The starting design is a nanobody with no well-defined seat on its target, a sugar ABC transporter permease from Cyanobacteriota, of which this sequence may be one domain. Every complex here is modeled, and every outcome is predicted from those models rather than measured.

Target: MTDDYTIQFTFAVDDPELDDDRRLKIASKLLRELRDSDEVEKADRAEDLNPEAGSKPGFATLIGVLTAQVSIKNIKTFLAFLGDRLGDKPIELTVKVGDKEVSIKAKSRQELLESEKIAKDLLAAMGGDNG

Starting nanobody: EVQLVESGGGLVQPGGSLTLSCAASGFTVRFNYMAWYRQAPGKKRELVAYILLFGGTRYMDSVKGRFTISRDNAKNSVYLQMNSLRAEDTAVYYCAKLGDIVIIGSNNPADYWGQGTLVTVSS

Co-folded model of the target and the binder:
């Protein structure tokens, strides 16, 4: 296997019982764990990549939203890690491969793990387009 | 029962502004992908804008910088602010609830549509 594409995942837990302070604490702990992981190439806060987020009235903030760059071989392990840390709470997961981007509402750990197939299907579509 | 009710359409002069509203019932807009489409006479229905679960927004090229999609979770409503309107913006505008998977930059199939609201841009 010589395919070394990375896939960008943007994700957060949508838990209405969490205030912004708790979201930030959870995200900070998770970010440190992702950055220490061999399975994740790069991890960032989504707000650091989107400086306009939360700056306009009525617009959603990216508090507690993270991004991760994950190689193909590590997708399953990464998604299992997210599932273990975030539980069965609803998760928005955005999968970006090159110029293609898919946003997924994962309502359970099982649906989160099923997004691996979507990520790999996006890569397969790119390979055909490059041929 | 899922319902989407659009309002706010009307006649406006070029350069003018309108705000379209979409009141949703039977589901929560906060946890669903929501979109605005439009259909001009004799043309295919086209995606105008959509809003992702965490508030990320995407727009067709011809409306970028002029149109803004937003939502109010407390009112269970979605809005389209349309500024600097042009004659080519004349169309019936539809609110839509998309499925659980959204392919960015594509015409995604909608699970439900509203009845539409007519916007006419004419002097």

Numbering runs sequentially along each chain, not by an antibody scheme. Each variant is built on, and compared with, the best design so far, called the reference.

The first substitution is Phe54Asn in CDR2, where the uncertain pose gives phenylalanine no assignable partner. The variant is a better predicted binder and becomes the reference. Asn54 makes a backbone hydrogen bond to target Glu92, and a smaller, polar residue may let the loop settle there.

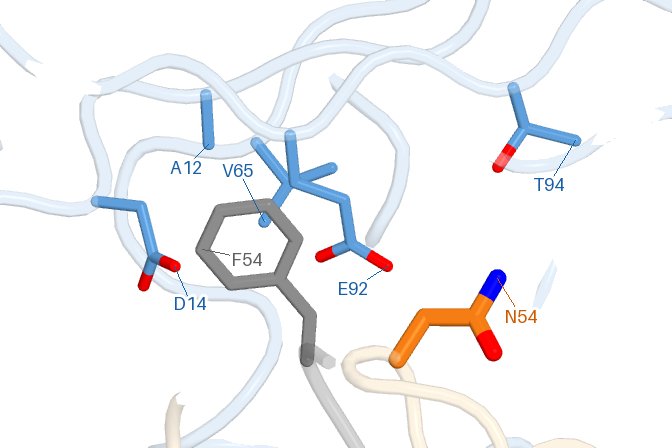
Phe54Asn near target Asp14, Val65 and Glu92, with the old side chain gray, the new one orange and target residues blue. Only one of the repeated predictions is pictured each time, with dashes for its possible hydrogen bonds; a bond that most other predictions lack is treated as absent in the text.

Tyr33Gln replaces a CDR1 ring that lies across target Ser103, Ile104 and Lys105 and hydrogen-bonds to the backbone of the latter two. The result is far inferior by the score. No reliable pose remains, suggesting that glutamine's polar tip cannot stand in for a broad, rigid ring.

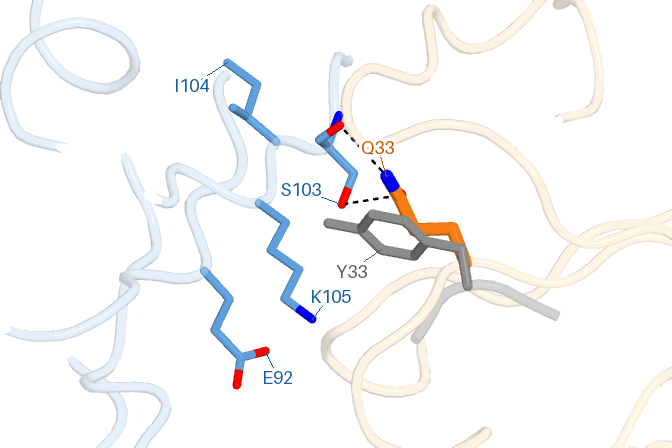
Tyr33Gln beside target Glu92, Ser103, Ile104 and Lys105.

Phe31Val/Ile101Val shortens a CDR1 residue touching target Asp14 and Pro16, and a CDR3 residue touching target Ile104 and Ile118. The pair is superior by the score and is carried forward. Val31 keeps Pro16 and the backbone bond to target Lys105 but leaves Asp14, Val101 keeps its partners, and binder Asn32 loses its hydrogen bond to Lys105. Less bulk may ease the fit, though neither substitution can be credited alone.

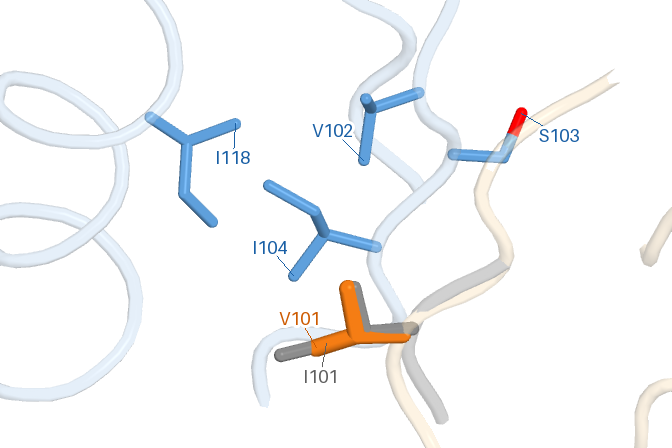
Ile101Val near target Val102, Ile104 and Ile118.

Asp100Ile changes a CDR3 residue that rests against target Lys105, pairs backbones with it and forms a salt bridge with target Lys107. This is a much poorer predicted binder, with no settled placement. Putting a branched hydrocarbon between lysines probably forfeits useful charge attraction.

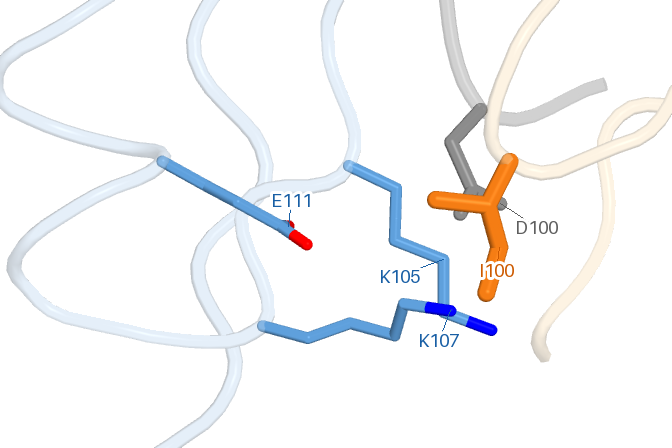
Asp100Ile laid onto the earlier design's pose, near target Lys105, Lys107 and Glu111.

In Arg30His/Val101Trp, the outgoing arginine bridges to target Asp14 while lying near the like-charged target Arg23, and the valine contacts target Ile104 and Ile118. The variant is far inferior by the score and cannot be placed reliably. A lost salt bridge, an oversized indole or both could be responsible.

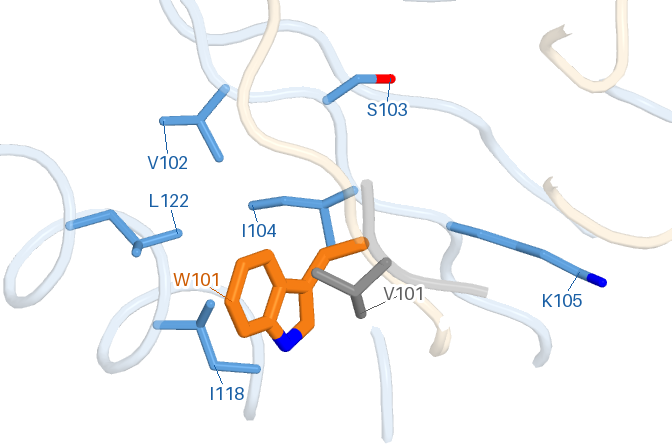
Val101Trp among target Ile104, Ile118 and Leu122.

Tyr33Phe removes the hydroxyl from a residue that now hydrogen-bonds to target Glu92 as well as to the target backbone. Predicted binding is poorer. Phe33 lies against target Glu92 and Ser103 through Lys105, but those hydrogen bonds are gone, although binder Asn32 regains its bond to Lys105. The ring apparently sustains the pose, with the hydroxyl adding polar anchoring.

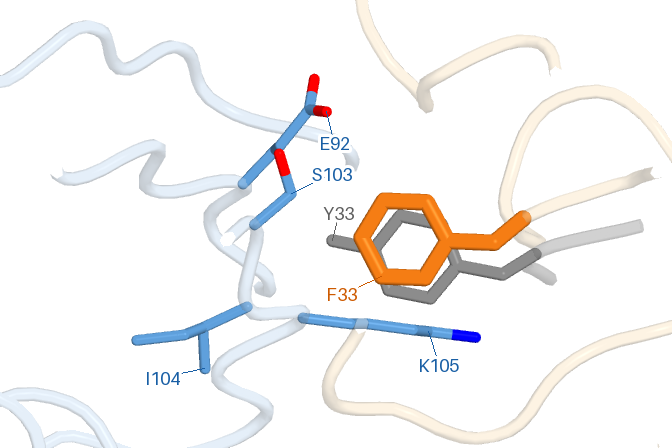
Tyr33Phe against target Glu92 and Ser103 through Lys105.

Asn54Arg/Val102Phe alters residues that make backbone hydrogen bonds to target Glu92 and Ser103, respectively. It proves a much poorer predicted binder and has no dependable pose. Either larger side chain might keep the main chain from approaching, but their effects cannot be separated.

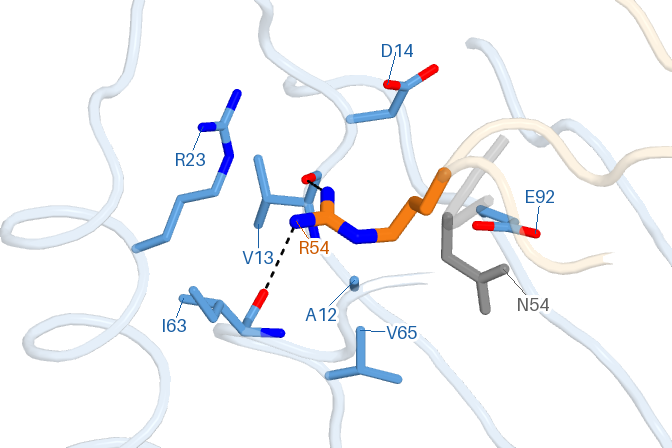
Asn54Arg near target Asp14, Arg23, Val65 and Glu92.

Val31Ser makes polar a residue that touches target Pro16 and bonds through the backbone to target Lys105. The score is essentially unchanged, and valine stays. Ser31 gives up the proline contact but retains the hydrogen bond, so that packing seems to contribute little.

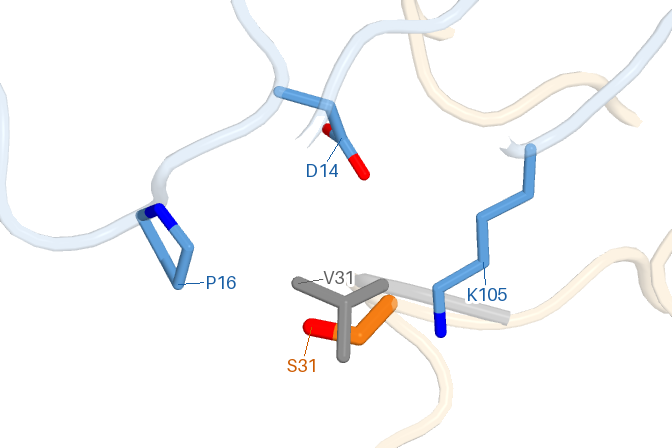
Val31Ser beside target Asp14, Pro16 and Lys105.

Ile103Gln exchanges the CDR3 side chain that rests on target Val102. By the score it is far inferior, and the docking becomes uncertain. An amide is presumably a poor partner for this nonpolar spot on the target's strand.

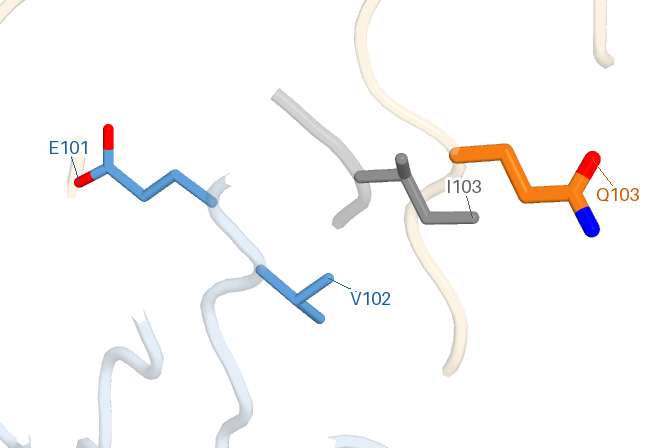
Ile103Gln laid onto the earlier design's pose, beside target Glu101 and Val102.

Val101Thr swaps a methyl for a hydroxyl where the binder meets target Ile104 and Ile118. The variant is a far poorer predicted binder, lacking a defined pose. Since the shape hardly changes, the likely cost is placing a polar group in hydrophobic surroundings.

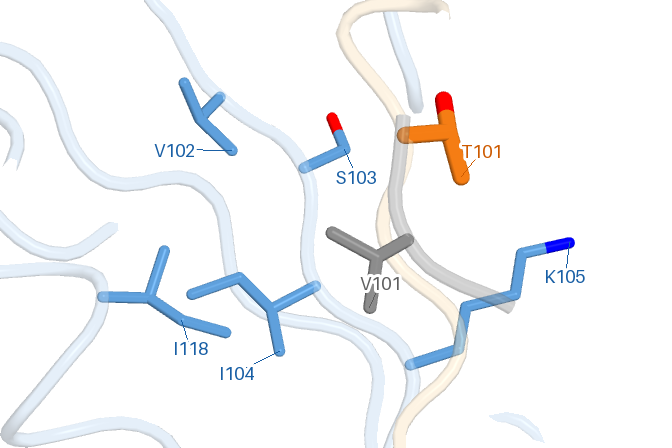
Val101Thr near target Val102, Ile104 and Ile118.

Gly56Arg/Asp100Asn replaces a CDR2 glycine that grazes target Ala60, along with the aspartate that bridges to target Lys107. The combination is greatly inferior by the score and yields no trustworthy complex. Losing the negative charge would fit the Asp100Ile result, but arginine in place of glycine could be disruptive by itself.

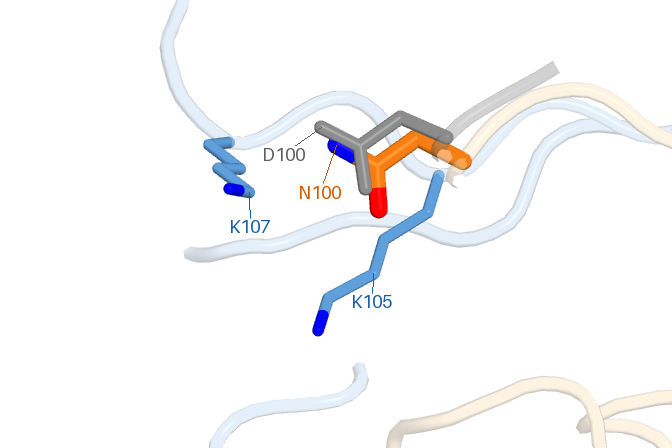
Asp100Asn beside target Lys105 and Lys107.

Arg30Tyr removes the binder charge that lies near both target Asp14 and Arg23. This variant is a poorer predicted binder. Tyr30 finds no consistent partner, which suggests that arginine's attraction to Asp14 outweighs any repulsion from Arg23.

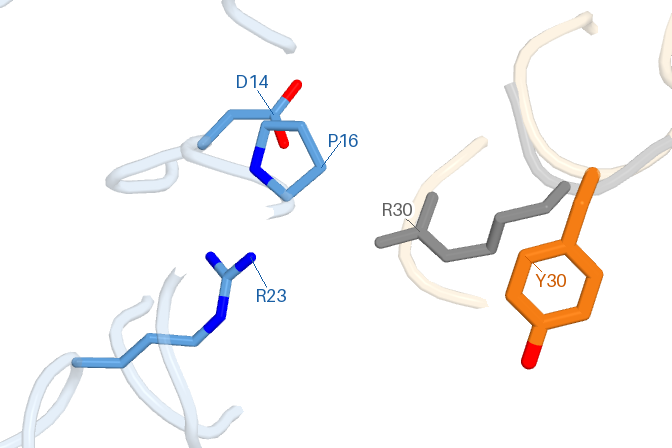
Arg30Tyr near target Asp14, Pro16 and Arg23.

Tyr33His puts a smaller ring where tyrosine engages target Glu92 and Ser103 through Lys105. It is inferior by the score. His33 touches and hydrogen-bonds to Ser103 alone, while binder Leu53 loses its contact with target Asp14 and its backbone bond to Glu92. Binder Asn54, Thr68 and Ser70 pick up target Val65, Phe59 and Gly58, respectively, so the nanobody appears to shift without tyrosine's reach.

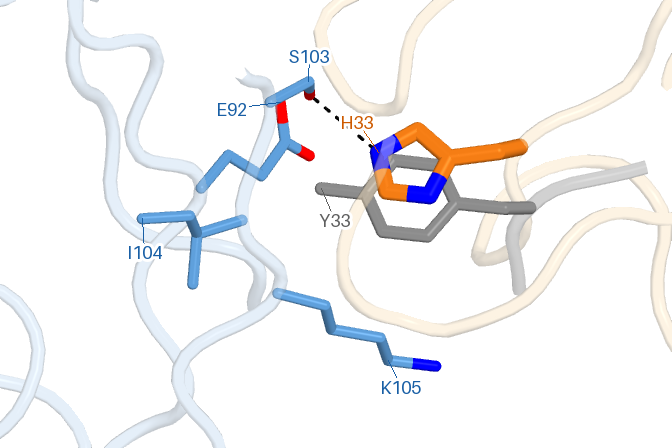
Tyr33His beside target Glu92, Ser103, Ile104 and Lys105.

Leu52Ile moves the branch point of a CDR2 side chain that only brushes target Glu92 and Ser103. Predicted binding is much poorer, and no clear pose survives. Such slight contacts do not explain the loss, though branching nearer the backbone might disturb the binder's own packing.

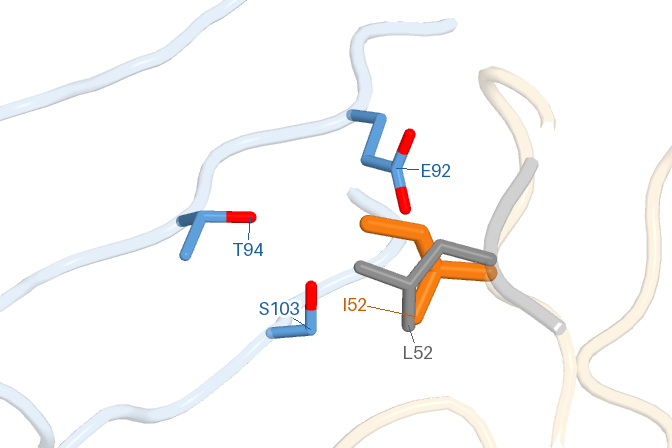
Leu52Ile near target Glu92, Thr94 and Ser103.

Ile104Lys changes a CDR3 residue that lies against target Glu101 and pairs backbones with it. The variant is far superior by the score and becomes the reference. Lys104 preserves both interactions, binder Tyr33 gains packing against target Glu92, and binder Val101 loses its contact with target Ile104. Lysine plausibly suits the acidic surroundings of target Asp99 and Glu101, although it forms no salt bridge in the model.

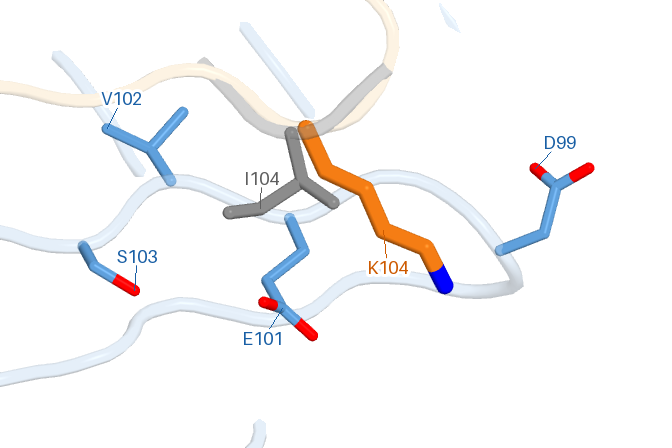
Ile104Lys beside target Asp99, Glu101, Val102 and Ser103.

Asp100Val/Ile103Leu replaces the aspartate engaging target Lys105 and Lys107 and the isoleucine resting on target Val102. It is a much poorer predicted binder, with its placement unresolved. Every variant lacking Asp100 fares this way, which points to the lost charge, but leucine's different shape may contribute.

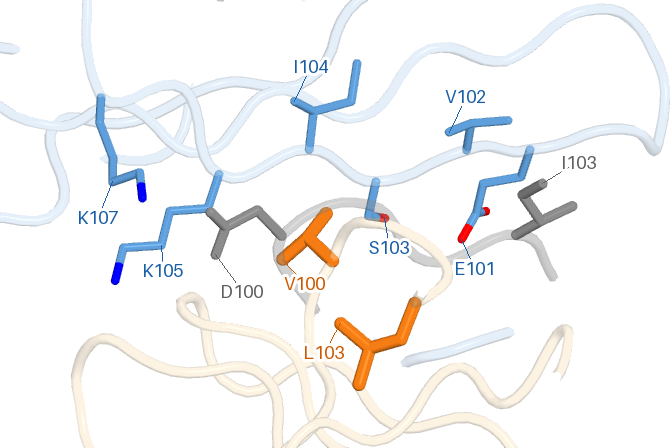
Asp100Val/Ile103Leu laid onto the earlier design's pose, along target Glu101 through Lys105 and Lys107.

The best design overall carries Phe31Val/Phe54Asn/Ile101Val/Ile104Lys. It is a far better predicted binder than the start, and its interface is modeled with moderate confidence.

Its sequence: EVQLVESGGGLVQPGGSLTLSCAASGFTVRVNYMAWYRQAPGKKRELVAYILLNGGTRYMDSVKGRFTISRDNAKNSVYLQMNSLRAEDTAVYYCAKLGDVVIKGSNNPADYWGQGTLVTVSS

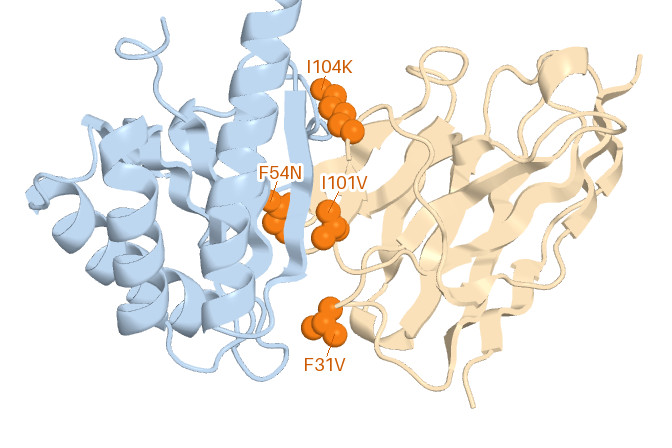
The whole final complex, with the target pale blue, the binder pale orange and side chains that differ from the start as orange spheres.

The predictions favor a binder whose CDR3 runs along the target's strand, with binder positions 100, 102 and 104 pairing backbones with target Lys105, Ser103 and Glu101. The side chains should match their surroundings: aspartate at 100 for target Lys107, compact hydrophobic residues at 101 through 103, and lysine at 104 toward the acidic end, where binder Arg58 also bridges to target Glu101.

In CDR1, the models prefer tyrosine at 33, offering both ring and hydroxyl, and arginine at 30 for target Asp14, while 31 accepts valine or serine. In CDR2, Leu53 and Asn54 make backbone bonds to target Glu92, with asparagine preferred to phenylalanine at 54, and position 52 is best left as leucine. The predictions disfavor losing the ring at 33, removing the charge at 30 or 100, introducing polarity at 101 or 103, and placing isoleucine at 52. Bulky residues at 56, 101 and 102 are also suspect, though they appear only alongside other substitutions.